The target is the copper chaperone PCu(A)C from Crenobacter sp. SG2303, possibly a single domain of it: MLNRLLATACLCLALPALAQDFHAGNIAISHPWSRSTAPTVNVGGAYLAISNHGKQPDTLLSASSPRAGMVELHQNLNQNGVLKMRELKDGLVIAPGQTVALQPGGAHLMLMELAKPLKSGEHFPLTLTFKRAGKVTVEVSVDDGAAAGDAHQH

The starting design is a helical minibinder of 66 residues: DEERKKLKIYLNFLVMEPTEENVKKVRKAFTEEEARELLQMMLQKFIETGEPMYLFFFVVMYKLLQ

In silico complex, binder last:
């Protein structure tokens, strides 16, 4: 009897600490992460998912962080094995009900002029500016590769 | 100039996602002349920083240009 109650309590304590979302209005931002950088490198990336739970489109206009001199939003297009990379100067549209992923091989945030290397286990603030939802600051987790231990490598 | 700025952005992308597959994709995005300029930038970055990833990019790109 007692052992079953303890097992139930332990399961309840394993709440979804890994499912942290950040919210602004109808926008939810999930799993913001970055990769650790080599000691002499001043460029890094940030990746995350953006969900629009509203009935109107929104646009990610820009991003900033005190860790970087500049943050740019880029989209990679793979057209018949040719990489075409484009800065999204007019932003990234998220349609109603859409989830847009910024991930390795796709759209991403390029962190330029890093003040210091990104170290594994570190967290840093990233402020996203949406046309409708306004500003939201997320905490980016620095890992040794892709989120949840799935490094990009194939 | 603008062409050199474009090459720098692609090199920054490689630093973010440093795989042989991505070096191959970047090679295909440029003319032979542009790719040889990028090759020189990779070597220069290795000389300046000592960072092994730039040597890795250089070796892969060098082989692709043979």
């Amino acid at each position: 009897m007692l052992n079953r109650l303890l097992a139930t309590a332990c399961l309840c304590l394993a709440l979804p600490a890994l499912a942290q979302d950040f919210h602004a209005g109808n926008i939810a931002i999930s799993h913001p992460w970055s990769r650790s950088t080599a000691p002499t490198v001043n460029v890094g990336g940030a990746y995350l998912a953006i969900s629009n739970h509203g009935k109107q489109p929104d646009t990610l206009l820009s991003a900033s962080s005190p860790r970087a001199g500049m943050v740019e939003l880029h989209q990679n297009l793979n057209q018949n094995g040719v990489l075409k990379m484009r800065e999204l100067k007019d932003g990234l549209v998220i349609a109603p009900g859409q989830t847009v992923a910024l991930q390795p091989g796709g759209a991403h945030l390029m962190l330029m002029e890093l003040a210091k290397p990104l170290k594994s286990g570190e967290h840093f603030p990233l402020t996203l500016t949406f046309k409708r939802a306004g500003k939201v600051t997320v905490e980016v987790s620095v890992d040794d590769g892709a989120a949840a231990g799935d490094a990009h490598q194939h | 100039d603008e062409e050199r700025k474009k090459l720098k952005i692609y090199l920054n992308f490689l630093v973010m996602e440093p795989t042989e597959e991505n070096v191959k994709k970047v090679r295909k995005a440029f003319t032979e002349e542009e790719a040889r300029e990028l090759l020189q930038m990779m070597l220069q970055k290795f000389i300046e920083t000592g960072e092994p990833m730039y040597l890795f990019f250089f070796v892969v790109m060098y082989k692709l240009l043979q």

The site is a largely nonpolar stretch of the target's strands, including Val43, Gly44, Gly45, Leu83, Met85 and Met110, bordered by loops carrying Arg35, Thr40 and Val41. The binder lays its first helix across it. All structures and effects here come from computed models, not from measurement. Every substitution is in the binder, and each mutant is made from and compared with the working design, the best so far.

The first mutant combines Asn12Gln, Lys25Ile and Ala29Ser. Asn12 rests on target Val43 and Met110, Lys25 lies against target Leu83, and Ala29 grazes that same strand. With these substitutions, the binder is predicted to bind much less avidly. Gln12 and Ile25 keep the old partners, and Ser29 hydrogen-bonds to the Leu83 backbone, while binder Ile9 loses target Met85. These small shifts do not explain so large a drop.

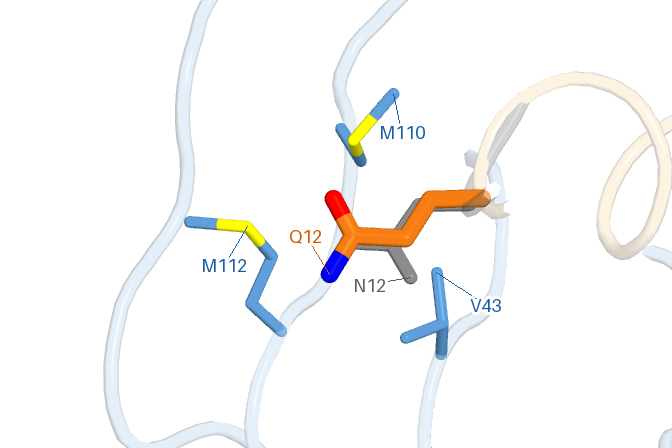
Asn12Gln beside target Val43, Met110 and Met112, with the old side chain gray, the new one orange and target residues blue. In every panel, a dashed line is a polar contact in that particular model; the description keeps to bonds found in a majority of the models.

Lys25Gly removes the side chain lying on target Leu83, and comes with Gln44Glu, at a position with no lasting contact. The pair is predicted to render the binder more potent, and becomes the working design. Gly25 makes a backbone-to-backbone hydrogen bond with Leu83, binder Asn22 reaches Leu83 too, and Phe13 gains target Asn76. Losing the side chain probably lets the second helix approach the strand, though Glu44 may also contribute.

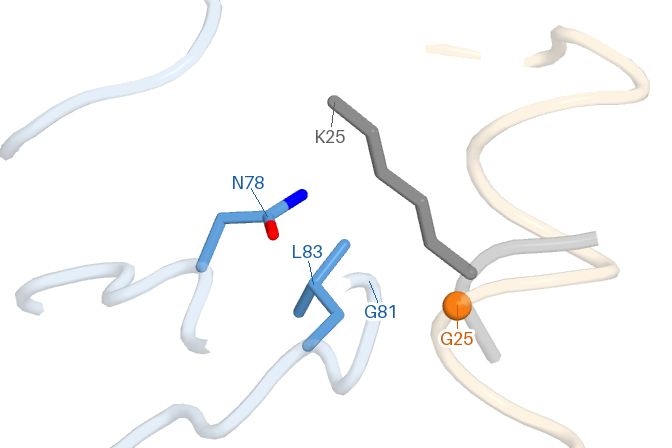
Lys25Gly with target Asn78, Gly81 and Leu83.

Next come Ile9Leu and Tyr10Phe. Ile9 touches target Met85 and Met110, while Tyr10 leans on Met85 and hydrogen-bonds to its backbone. The predicted hold is far looser. No reliable binding arrangement emerges, so there are no new contacts to read. Phenylalanine lacks tyrosine's hydroxyl, a plausible cause, but leucine's different branching could also matter.

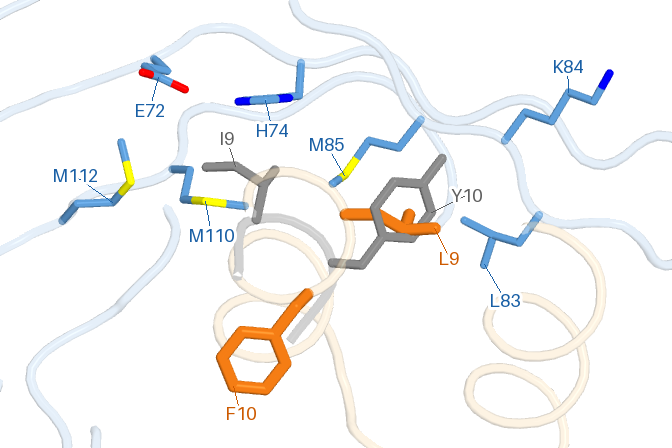
Ile9Leu and Tyr10Phe laid onto the earlier pose, near target His74, Leu83, Met85 and Met110.

Ile9Met changes the same isoleucine, alongside Met16Ile, where methionine covers target Gly44, Gly45, His108 and Met110. With both, the binder is predicted to bind more avidly, and they are carried forward. Met9 touches target His74 and Met85, Ile16 trades Met110 for Val43, and binder Val15 also gains Val43. A compact, branched side chain may suit the flat floor left by the two glycines, though the substitutions' shares cannot be separated.

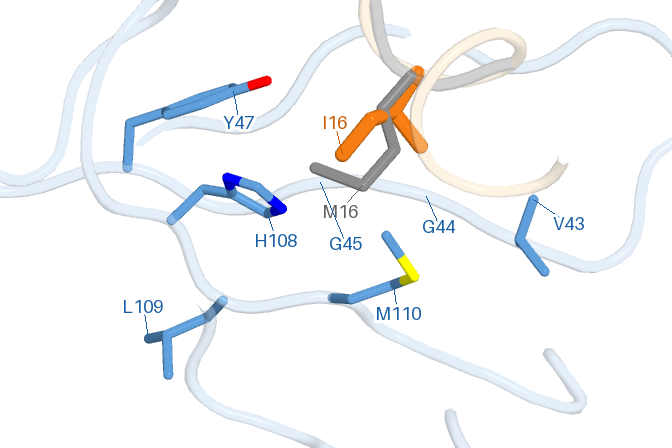
Met16Ile with target Val43, Gly44, Gly45, His108 and Met110.

Tyr10Ser and Lys28Leu replace the tyrosine on target Leu83 and Met85 and a lysine resting on target Gly81 and Val82. They render the modelled binder far less potent. It docks differently, and neither new residue keeps a stable contact. Serine has a hydroxyl, but is probably too short to reach the Met85 backbone.

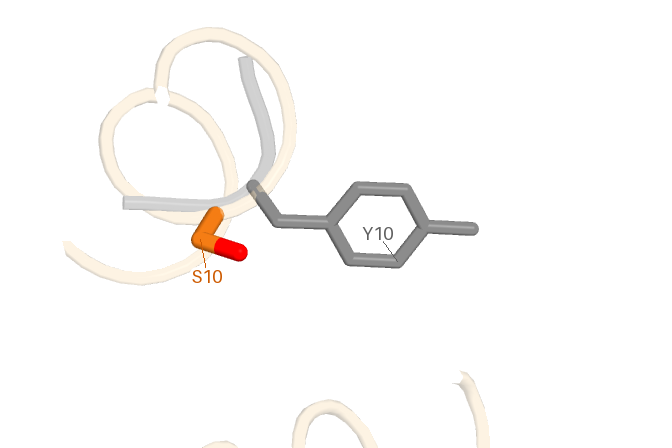
Tyr10Ser, with the old binder laid onto the new pose and no target residue near enough to draw.

Met9Ile and Gly25Lys restore two starting residues, replacing the methionine on target His74 and Met85 and the glycine bonded to target Leu83. The expected effect is a much looser hold. The model cannot place this binder with confidence. Both residues were accommodated at the start, so the fit may now depend on the closer approach that glycine allows.

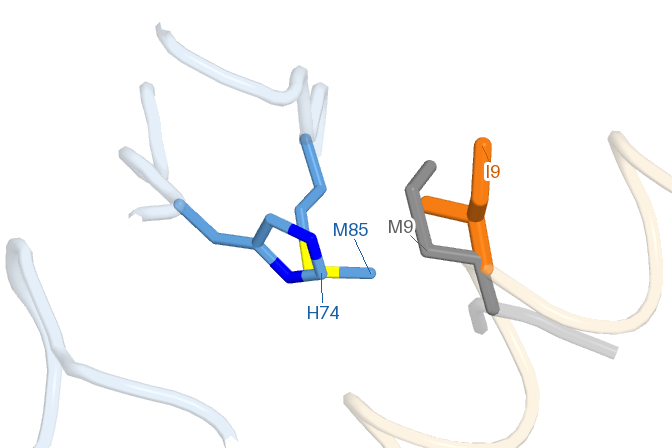
Met9Ile laid onto the earlier pose, beside target His74 and Met85.

Another mutant joins Tyr10Phe, Phe13Leu and Ala29Ser. Tyr10 bonds to the target's Met85 backbone, Phe13 sits among target Asn76, Leu83, Met85 and His108, and Ala29 just brushes the strand. This binder is expected to bind far less avidly. Phe10 keeps Met85 but loses the hydrogen bond and Leu83, and Leu13 no longer reaches His108. Ser29 again bonds to the Leu83 backbone, apparently too little to offset the trimming of two aromatic residues.

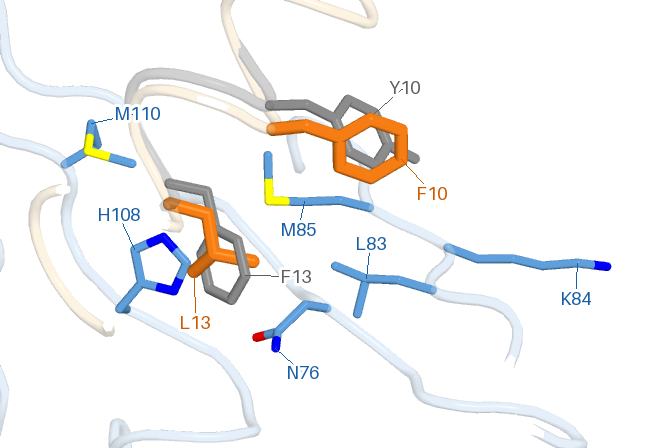
Phe13Leu and Tyr10Phe with target Asn76, Leu83, Met85 and His108.

Asn12Met, Phe13Tyr and Phe30Leu alter the asparagine on target Val43 and Met110, the ring beside target Asn76 and His108, and a loop residue with no regular partner. They are predicted to make the binder more potent, and all three enter the working design. Met12 extends to target Met112, plausibly a better match for this greasy patch than an amide. Tyr13 keeps the ring's contacts and adds hydrogen bonds to Asn76 and the target's Gly105 backbone. Binder Glu17 gives up its own bond to Gly105 and forms a salt bridge with target Arg35.

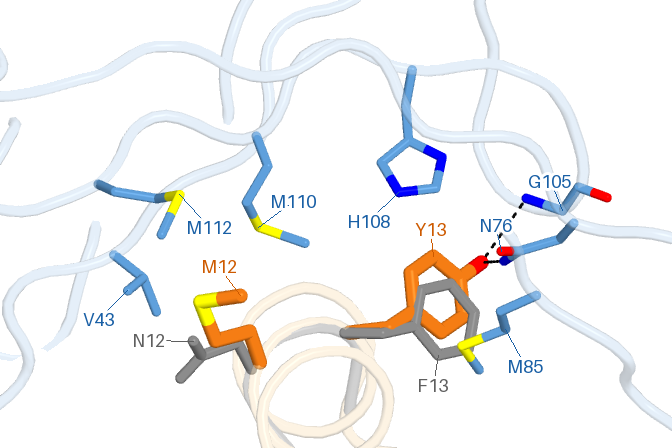
Phe13Tyr and Asn12Met with target Val43, Asn76, Gly105, His108, Met110 and Met112.

Ala29Leu enlarges a residue now touching target Lys84, while Glu51Ala removes a side chain hydrogen-bonded to target Thr40. The computed hold is far looser. Leu29 meets target Leu83 instead, and Ala51 makes only glancing contact. Binder Tyr10 and Tyr13 both lose their bonds to the target backbone, suggesting that extra bulk at 29 may push the binder out of register.

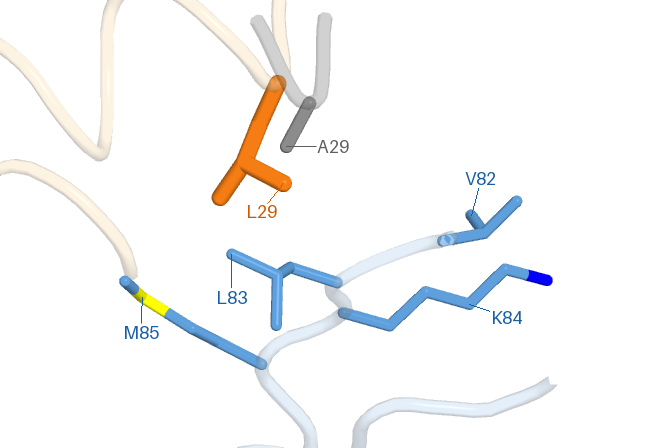
Ala29Leu with target Val82, Leu83, Lys84 and Met85.

Ile16Tyr, Thr19Leu and Glu51Tyr replace the isoleucine over the target's glycines, a loop threonine without a partner, and the glutamate on target Thr40. With these, the binder is predicted to bind less avidly. Tyr16 bonds to the backbones of target Arg35 and Gly45 but leaves Val43 and Met110, and Tyr51 rests on target Ala38 and Val41. Binder Val15 and Met53 lose target Val43 and Val41, respectively. The new polar bonds seem a poor trade for nonpolar packing.

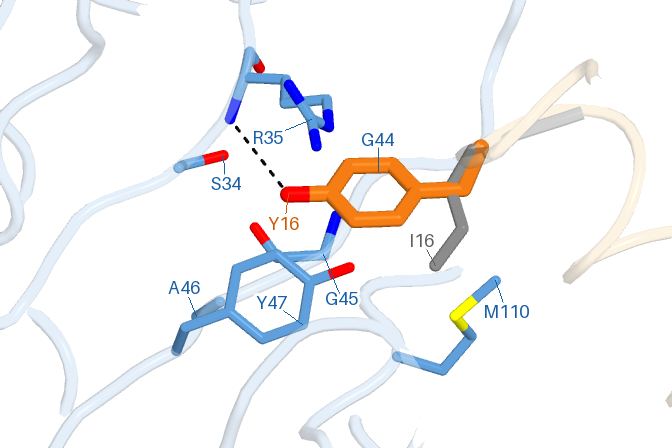
Ile16Tyr with target Arg35, Gly44, Gly45, Tyr47 and Met110.

Thr19Ser and Phe56Met change two residues with no persistent target contact. They leave the binder's predicted potency about the same, and are not kept. Neither new side chain engages the target, which probably explains the indifference.

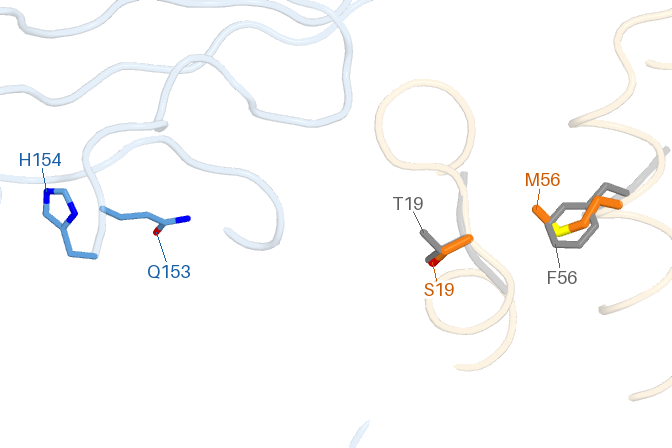
Thr19Ser and Phe56Met, with target Gln153 and His154.

Tyr13Phe and Gly25Lys act on the tyrosine bonded to target Asn76 and Gly105 and the glycine bonded to target Leu83. The modelled hold is looser. Phe13 retains only target Met85, Lys25 touches Leu83 without the backbone bond, and binder Glu17 loses its salt bridge. This supports a role for the hydroxyl, the glycine or both.

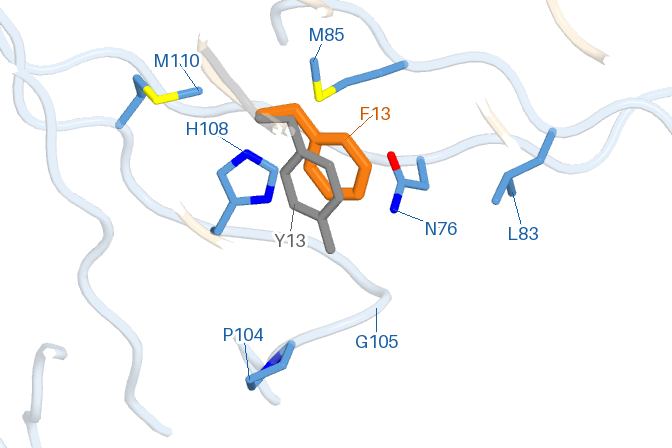
Tyr13Phe with target Asn76, Leu83, Met85, Gly105 and His108.

Thr19Ser and Phe56Met return with Lys63Gly, all at positions lacking a firm contact. The binder is expected to bind much as before, and the working design stays. None of the three gains a partner, so even glycine seems tolerated near the end of the binder's final helix.

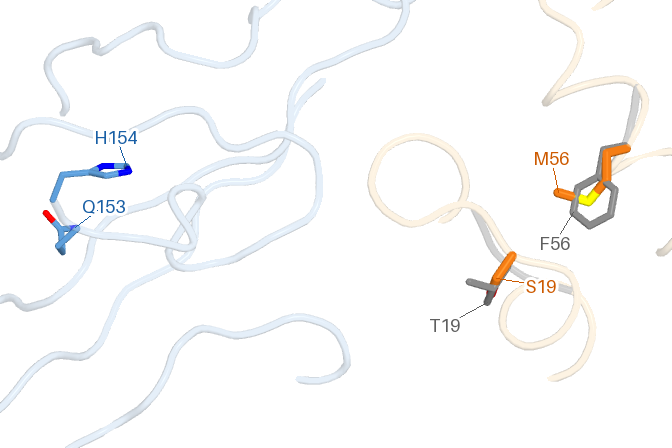
Thr19Ser and Phe56Met in the mutant that also carries Lys63Gly, with target Gln153 and His154.

Tyr10Gln replaces the tyrosine on target Met85, and Phe56His a ring with no settled partner. Together they are expected to render the binder far less potent. The pose shifts: His56 touches target Val41 and bonds to target Asn42, but Gln10 finds no lasting contact and binder Tyr13 loses Gly105. Glutamine can form hydrogen bonds, yet presumably lacks the rigid reach and packing surface of tyrosine.

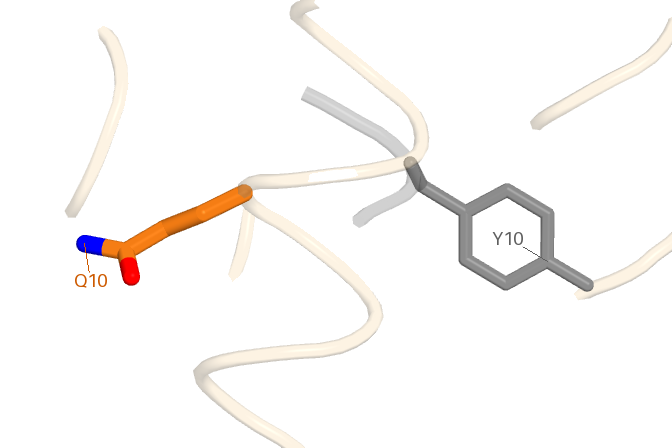
Tyr10Gln, with the old binder laid onto the new pose and no target residue within drawing range.

Lys5Asp removes a positive charge near target Lys89, and is paired with Glu51Tyr, at the hydrogen bond to target Thr40. The predicted hold is neither tighter nor looser, and neither substitution is adopted. Asp5 forms no stable contact, while Tyr51 lies on target Ala38 and Val41 and binder Met53 loses Val41. Both may be neutral, or relief of repulsion may offset a loss at 51.

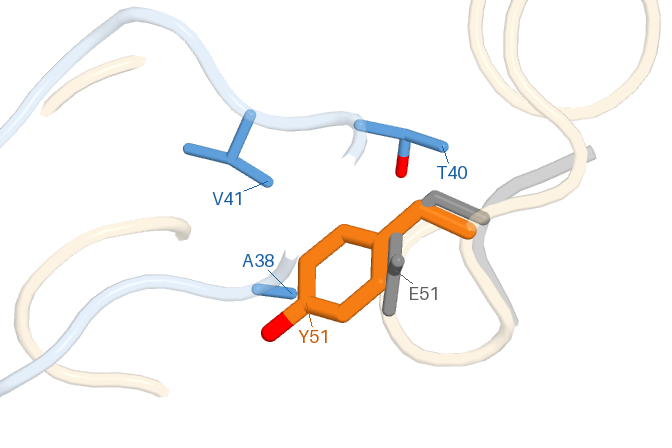
Glu51Tyr, made alongside Lys5Asp, with target Ala38, Thr40 and Val41.

Ala29Asp, at the alanine against target Lys84, is likewise combined with Glu51Tyr, at the Thr40 contact. This binder is predicted to bind less avidly. Asp29 forms a salt bridge with Lys84 and Tyr51 sits as it did before, but binder Met9, Glu17 and Asn22 lose packing on target Arg86, Arg35 and Leu83, respectively. Since Tyr51 was tolerated alongside Asp5, aspartate at 29 is the likelier cause, perhaps by crowding the strand.

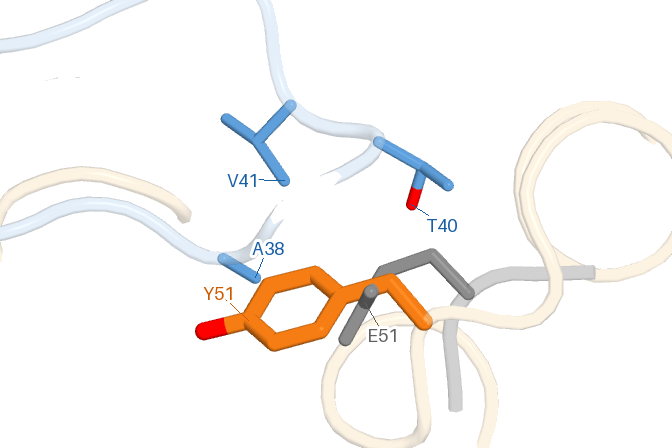
Glu51Tyr, made alongside Ala29Asp, with target Ala38, Thr40 and Val41.

Ile16Phe, Thr19Val and Tyr54Trp change the isoleucine on target Val43, Gly44, Gly45 and Met110, the unpartnered threonine, and a tyrosine skimming target Val41. They render the binder far less potent in the prediction. No dependable pose is found, so contacts offer no explanation. As with Tyr16, a ring may fit poorly over the glycines, though the bulkier Trp54 could also interfere.

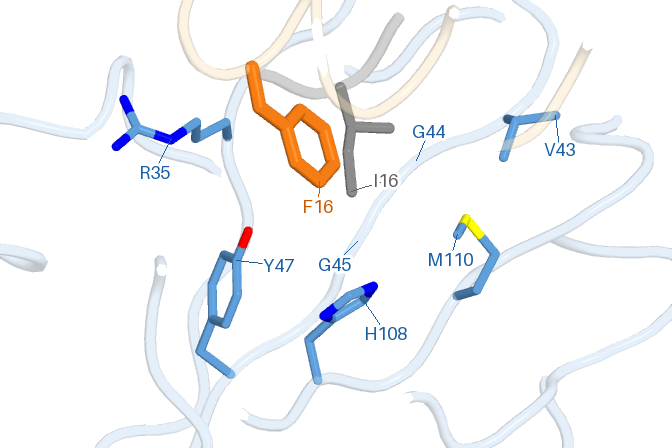
Ile16Phe with target Arg35, Val43, Gly44, Gly45 and Met110.

The best design overall carries Ile9Met, Asn12Met, Phe13Tyr, Met16Ile, Lys25Gly, Phe30Leu and Gln44Glu. It has a confidently modelled interface and is predicted to bind far better than the start: DEERKKLKMYLMYLVIEPTEENVKGVRKALTEEEARELLQMMLEKFIETGEPMYLFFFVVMYKLLQ

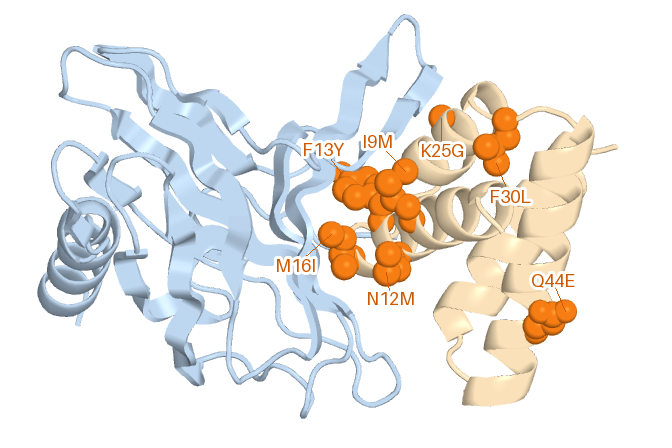
The final complex, target pale blue and binder pale orange, with side chains that differ from the start as orange spheres.

The predictions favor a binder whose first helix carries most of the interface, although no substitution was tested alone. They favor methionines at binder positions 9 and 12, against the target's methionines, and a compact nonpolar residue at 16, over its glycines. Tyrosines at 10 and 13 combine packing with hydrogen bonds to the target backbone, and every mutant that replaces Tyr10 fares far worse. On the second helix they favor glycine at 25 and alanine at 29, close against the target's Leu83 and Lys84. At the rim, binder Glu17 pairs with target Arg35 and Tyr47, while binder positions 19, 51, 56 and 63 appear to allow some change.

The models argue against rings at 16, larger residues at 25 or 29, and the loss of either tyrosine's hydroxyl. They also suggest that a new hydrogen bond or salt bridge is worth little if it disturbs the packing already in place.